Student: The target is a DUF3088 family protein from Bacteroidota: MALKATIHKDRLFLLNPNFKDERLGAESQFYFCPFNAMLEGVLHYYPELKDKLDITYVDFPRPRKPIIHFLGEENQGTPVLVLPSGQEHSTQLPVQQYRENRFIHGSEGIAAYLAEKYGIALIHP

The starting binder is this nanobody: QVQLQESGGGLVQAGGSLRLSCAASGSLADFPEVGWYRQAPGKQREFVAISIGGIINAAGSVKGRFTISRDNAKNTVYLQMNSLEPEDTAVYYCNVDNGYKGYWGQGTQVTVSA

Predicted structure:
């Protein structure tokens, strides 16, 4: 059953750090994702964003049910931002769509969106 | 968007070898993660081998026999399968992932006869 969700704030899904990836030798190493870490840095620089976003953390293993709820099983990657219903945005942003939900995958695209909407600094080229 | 096409599957006797190829329609340099998975009839898809960030590994059941590699200049991922066993019979799928989104091929059948 496809769930239709109306959201009122941008919803940002981030990946918890210090995860293992069993495909790489499950007992040896903890990792963090550099793309998610970049957005954690943005939230550190601009902590006022935390009041403007609905931030949800997911663990590394699939299925990532909180993301699947909005974006389906094929769009579970992080970081990902789900736009509020009816949100306007420039055509240059890499907005994708799954049913009625629009989203941006990736730290660079999300940072560009946050700069456009909330007026934080642009990511340096 | 990238499309993946596996090839190189077929029927082989136990103890034999096969090399699977996975041709990508776009640049593999955009995908730090590449992998192979397999699915036997009536079973769940299972991990076979991965290459991510220069680290390679294979599932315990195939370690030492199967080796993943990639050639970014040819936009191709490979799986070298040696010392094949009947238990290796499955459809083999190529996967690439850029950290945000994964893509899958349609699969190639490998059948290992006794």
């Amino acid at each position: 059953m496809a769930l239709k969700a109306t959201i009122h704030k941008d919803r940002l899904f981030l990946l918890n750090p210090n995860f293992k990836d069993e495909r790489l030798g499950a007992e040896s190493q903890f990792y963090f994702c550099p793309f998610n870490a970049m957005l954690e840095g943005v939230l550190h620089y601009y902590p006022e964003l935390k009041d403007k976003l609905d931030i949800t953390y997911v663990d590394f293993p699939r299925p990532r049910k909180p993301i699947i709820h909005f974006l389906g099983e094929e769009n579970q990657g992080t970081p990902v931002l789900v736009l509020p219903s009816g949100q306007e945005h420039s055509t240059q942003l890499p907005v994708q769509q799954y049913r009625e939900n629009r989203f941006i995958h990736g730290s660079e695209g999300i940072a560009a969106y946050l700069a456009e909407k909330y007026g934080i600094a642009l990511i340096h080229p | 968007q990238v499309q993946l096409q596996e090839s190189g599957g077929g029927l082989v006797q136990a103890g034999g070898s096969l090399r699977l190829s996975c041709a990508a329609s776009g640049s593999l340099a955009d995908f730090p993660e590449v992998g192979w998975y397999r699915q036997a009839p009536g079973k769940q898809r299972e991990f076979v081998a991965i290459s991510i960030g220069g680290i390679i590994n294979a599932a315990g059941s195939v370690k030492g026999r199967f080796t993943i590699s990639r050639d970014n200049a040819k936009n191709t991922v490979y799986l070298q399968m040696n010392s094949l066993e009947p238990e290796d019979t499955a459809v083999y799928y190529c996967n690439v992932d850029n950290g945000y989104k994964g893509y899958w091929g349609q699969g190639t059948q490998v059948t290992v006869s006794a």

How does it sit, numbering each chain sequentially?

Tutor: It surrounds the target's R23. Binder E33 forms a salt bridge with it, Y37 a hydrogen bond, and F47 and I50 pack against it. In CDR2, N57 bonds to that arginine's backbone and joins I52 against target L24. In CDR3, Y100 lies against target F35, P79, H105 and G106 and pairs backbones with G77, while K101 bonds to target N75 and the E74 backbone. All structures and outcomes here are computed, with no experiment to confirm them.

Student: How does a candidate with I50L, I52L and N57I look for binding?

Tutor: Poor; predicted binding deteriorates sharply. The old residues cover target R23 and L24, and the variant has no reliable pose. Isoleucine cannot make asparagine's side-chain hydrogen bond, but any of the swaps could contribute.

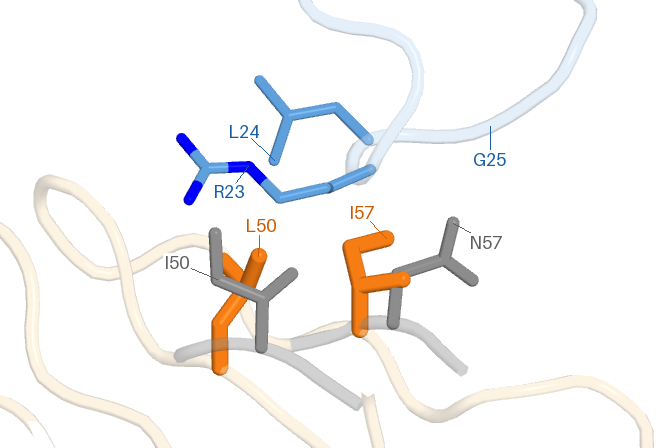
N57I and I50L near target R23, L24 and G25, with old side chains gray, new ones orange and target residues blue. The close-ups each come from a single predicted structure, whose polar contacts are dashed; the text goes by what most predictions agree on, which may be fewer bonds.

Student: Are E33Y, I55M and G99S worth it?

Tutor: Probably not; binding is predicted to fall steeply. Binder I55 and G99 only graze the target, whereas E33 pairs with target R23. Losing that charge is a plausible cause, though no dependable pose emerges.

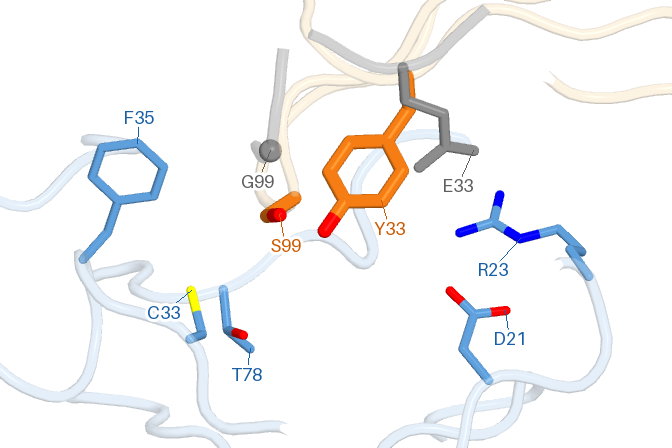
G99S and E33Y with target R23, F35 and T78.

Student: Should Y100Q go into affinity maturation?

Tutor: Yes; it seems to boost predicted binding, and it carries forward. Glutamine keeps the packing on target F35, P79 and G106, gives up H105, and shifts the backbone pairing from G77 to T78. It also bonds to target S107's side chain and backbone, so a flexible amide may suit this polar spot better than a ring.

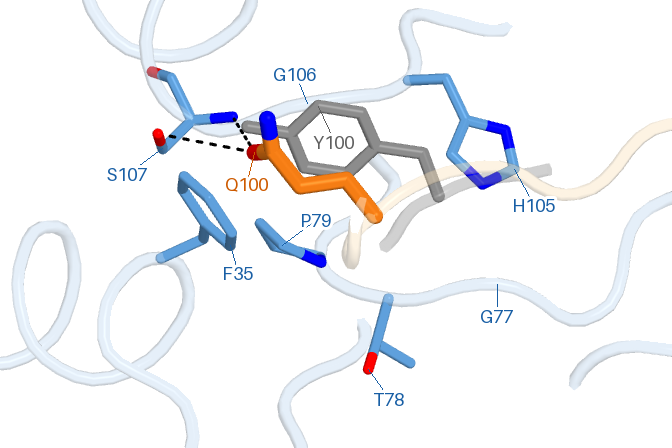
Y100Q among target F35, T78, P79, G106 and S107.

Student: Choose a label for N98G: beneficial, detrimental or neutral.

Tutor: Detrimental in the prediction, so N98 stays. Either residue just brushes target F35, and binder I55 gains packing on target L24. These contacts don't explain the drop.

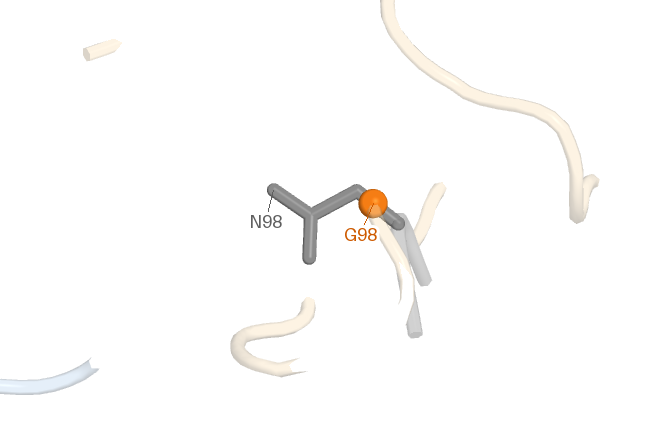
N98G, with no target residue near enough to draw.

Student: Would F31Y, K101G and G102E bind any differently from the best design so far?

Tutor: Yes, more strongly as modelled, and all three are kept. Binder E102 makes a salt bridge with target R62, where glycine only skimmed E74. K101G gives up packing on target H105, and binder position 31 has no stable contact either way. The new charge pair may explain the gain, but no swap is isolated.

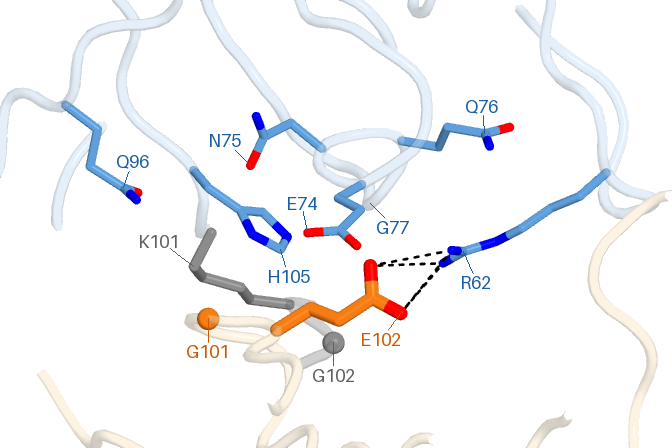
G102E and K101G with target R62, E74 and H105.

Student: Classify the effect of N98G on binding in this new background.

Tutor: Increased, by prediction, making this the best design so far. Position 98 still hardly meets target F35, but its neighbors rearrange. Binder G99 pairs backbones with target S107, binder P32 meets F35, and binder Q1 meets target Q96, while binder Q100 loses several contacts. The same swap hurt earlier, so glycine's flexibility apparently helps only alongside the preceding changes.

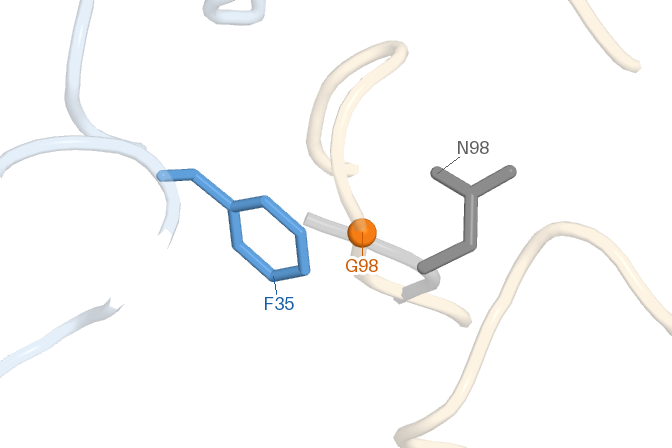
N98G beside target F35.

Student: How does G98V look?

Tutor: Poor; computed binding deteriorates badly. Valine adds no real packing on target F35, and binder G99 loses a backbone bond to target E108. A branched side chain may restrict the loop's shape.

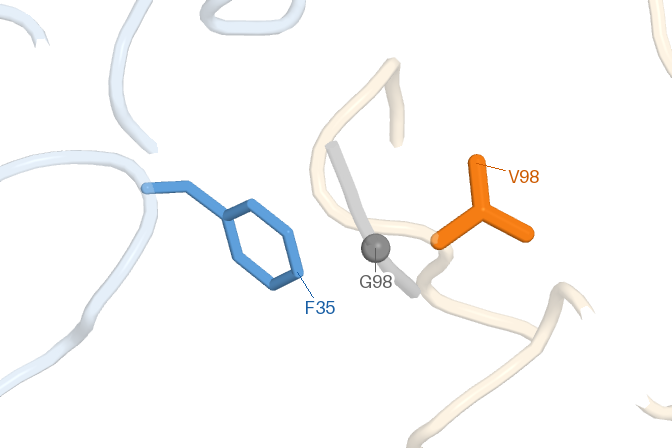
G98V beside target F35.

Student: Is a candidate with E33M, N57H and G98N worth it?

Tutor: Probably not; a large fall in binding is predicted. It removes the charge facing target R23, replaces the amide bonded to that residue's backbone, and undoes the helpful glycine. Without a trustworthy pose, their effects remain unclear.

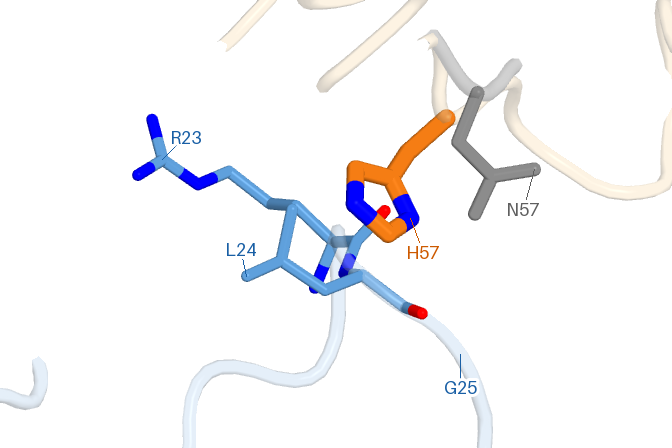
N57H laid onto the earlier design's pose, near target R23, L24 and G25.

Student: Should P32V go into affinity maturation?

Tutor: Optional; predicted binding seems unaffected. Proline and valine both rest against target F35, suggesting that either small nonpolar residue serves. P32 stays.

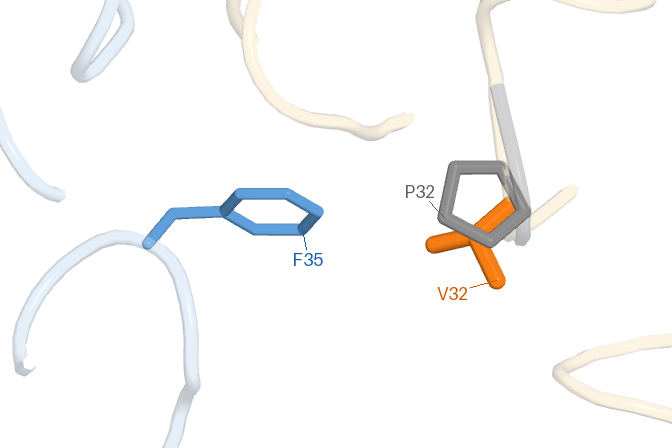
P32V beside target F35.

Student: Which label fits N57I alone?

Tutor: Detrimental, as modelled. Isoleucine packs against target R23 and L24 but forfeits the hydrogen bond to R23's backbone. Greasy contact apparently doesn't repay that loss.

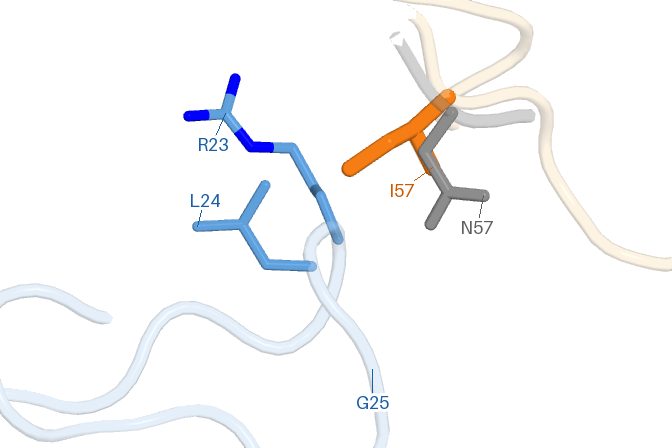
N57I with target R23, L24 and G25.

Student: Would E33K, I52F and Y103W make it bind differently?

Tutor: Yes, far more weakly by prediction, with no settled pose. Lysine puts a positive charge where glutamate paired with target R23, which could repel it. The other swaps enlarge residues lightly touching target L24, Q96 and H105, and may share the blame.

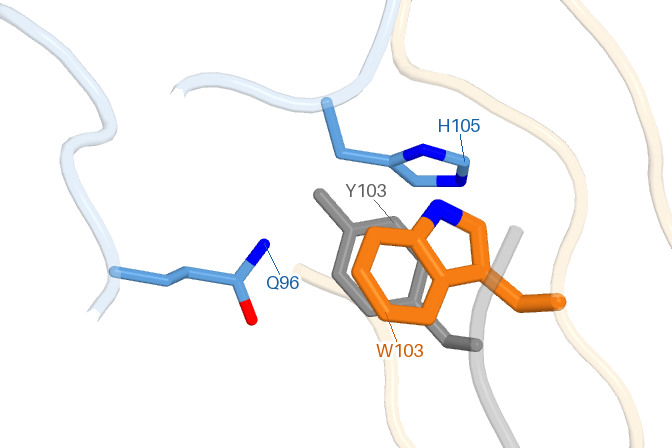
Y103W with target Q96 and H105.

Student: Classify binding with I55T, N57L and G99Y.

Tutor: Decreased, in the prediction. Binder Y99 keeps both backbone bonds and adds packing on target P34, F35, M38 and E108. However, binder T55 loses a faint contact with target L24, and binder L57 trades the bond to target R23 for packing on L24. As with N57I, that trade may be the cost.

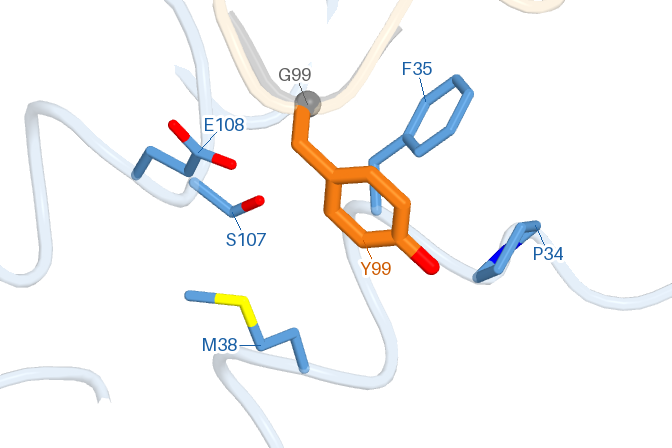
G99Y among target P34, F35, M38, S107 and E108.

Student: How does G98Q look?

Tutor: Poor; modelled binding deteriorates greatly. Glutamine does pack on target F35, and binder D97 gains a salt bridge with target R62. Yet binder G99 again loses its bond to target E108, which may matter more.

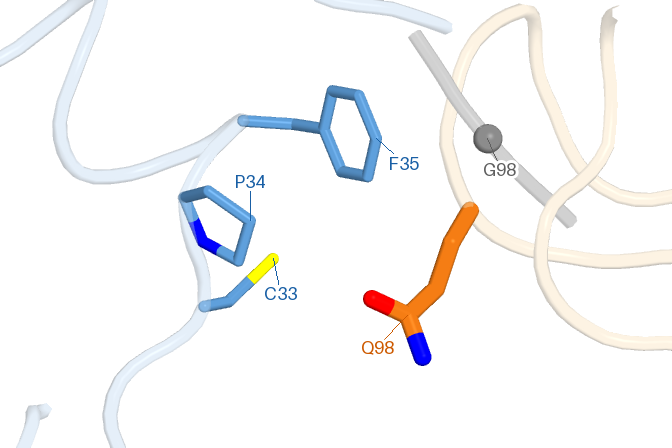
G98Q near target C33, P34 and F35.

Student: I'm thinking about G101M. Worth it?

Tutor: Probably not; binding is predicted to fall a long way. Methionine only grazes target H105, as glycine does, while binder Q1, P32 and G99 lose their respective contacts with target Q96, F35 and S107. The bulk may shift how the loop sits.

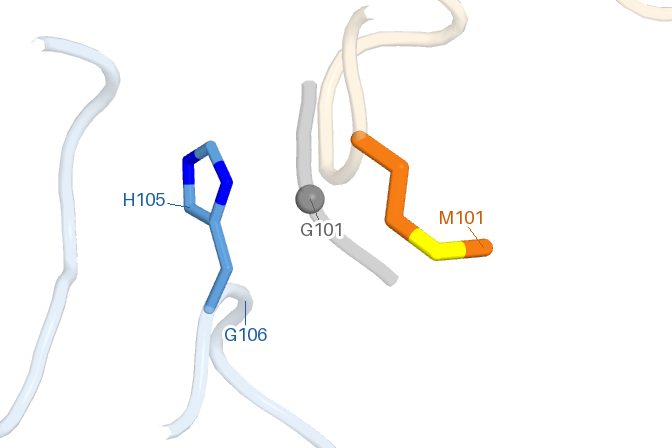
G101M with target H105 and G106.

Student: Should G98S go into affinity maturation?

Tutor: No; it seems to undermine predicted binding. Serine scarcely reaches target F35. Binder Q100 recovers earlier contacts, but G99 loses both backbone bonds and P32 leaves target F35. Even a small side chain appears to disturb the loop.

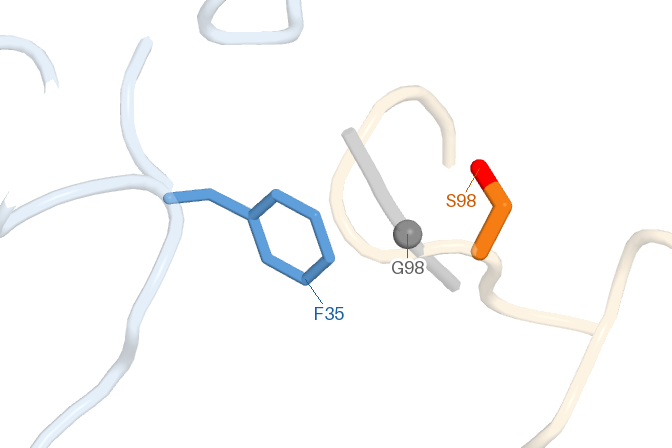
G98S beside target F35.

Student: What label does G98K get?

Tutor: Strongly detrimental, as computed. Lysine makes no more of target F35 than glycine does, binder P32 loses its packing there, and binder G99's bond to target E108 disappears.

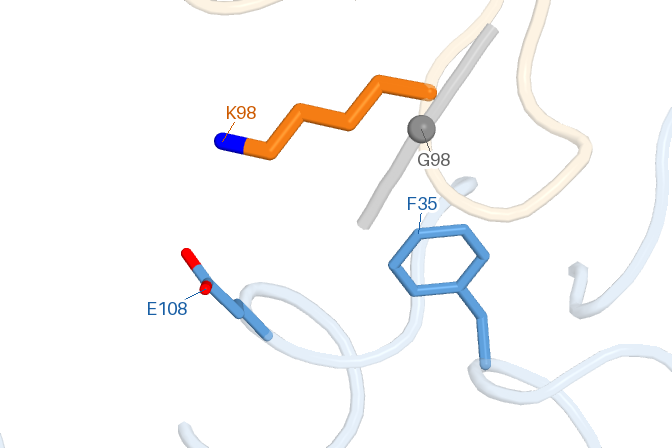
G98K with target F35 and E108.

Student: Would a candidate with G98N, Q100G and E102G bind differently?

Tutor: Yes, much more weakly, the prediction says. Binder positions 98 and 100 touch only lightly before and after, but E102G removes the salt bridge to target R62 and the packing on G77. Binder G99 also loses its bond to target S107. Both the lost charge and the loop's shape could contribute.

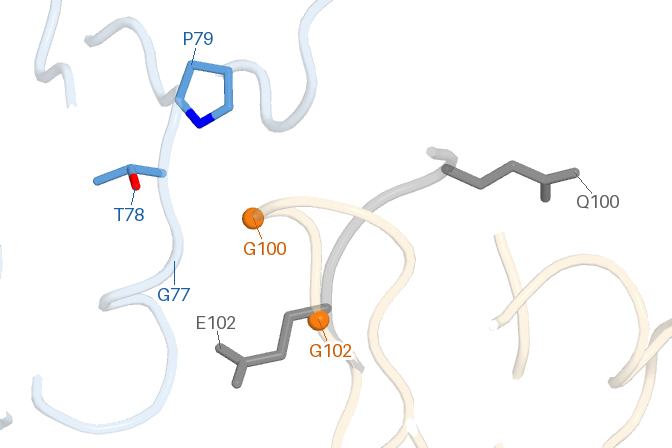
Q100G and E102G near target G77, T78 and P79, with the old binder laid onto the new pose.

Student: Classify the effect of G98L on binding.

Tutor: Decreased, by a large predicted margin. Leucine, like glycine, merely skims target F35. Binder Q100 gains contacts with target E108, but binder G99 loses its backbone bond there, as with valine, glutamine, serine and lysine at 98.

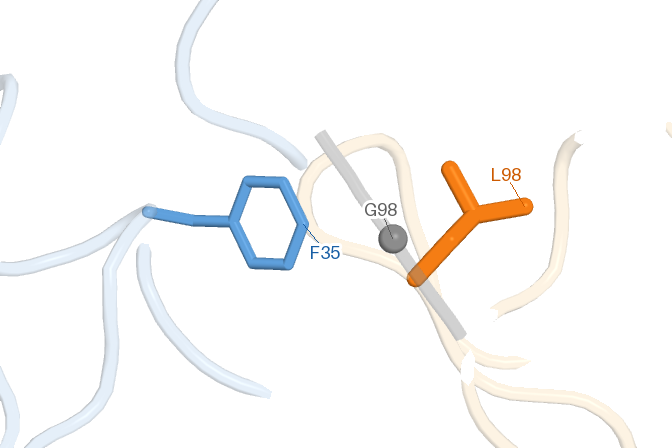
G98L beside target F35.

Student: Which design is best overall?

Tutor: The one carrying F31Y, N98G, Y100Q, K101G and G102E: QVQLQESGGGLVQAGGSLRLSCAASGSLADYPEVGWYRQAPGKQREFVAISIGGIINAAGSVKGRFTISRDNAKNTVYLQMNSLEPEDTAVYYCNVDGGQGEYWGQGTQVTVSA

It is predicted to bind far better than the start, with a confidently modelled interface.

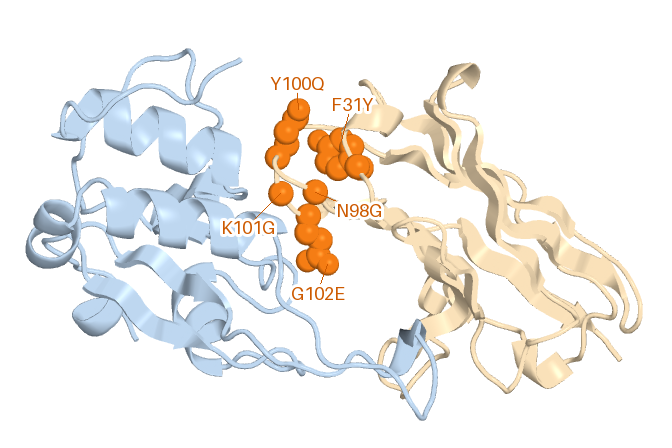
The final complex, with the target pale blue, the binder pale orange and side chains changed from the start as orange spheres.

Student: So what does this target want from a binder?

Tutor: The predictions favor enclosing target R23 with an acid at binder position 33, hydrogen-bonding side chains at Y37 and N57, and nonpolar packing from F47 and I50. Charges also pair binder E102 with target R62, and binder R45 with target E74. Proline or valine at binder 32 covers target F35.

In CDR3, they favor glutamine over tyrosine at 100 and, in the final loop, glycines at 98 and 101, probably so that G99 can pair backbones with target S107 and E108. They argue against side chains at 98 in that loop, bulk at 101 and hydrophobic replacements for N57. Replacing E33 also looks risky, though it only ever changes alongside other swaps. Extra packing tends not to repay a lost hydrogen bond to this target's backbone.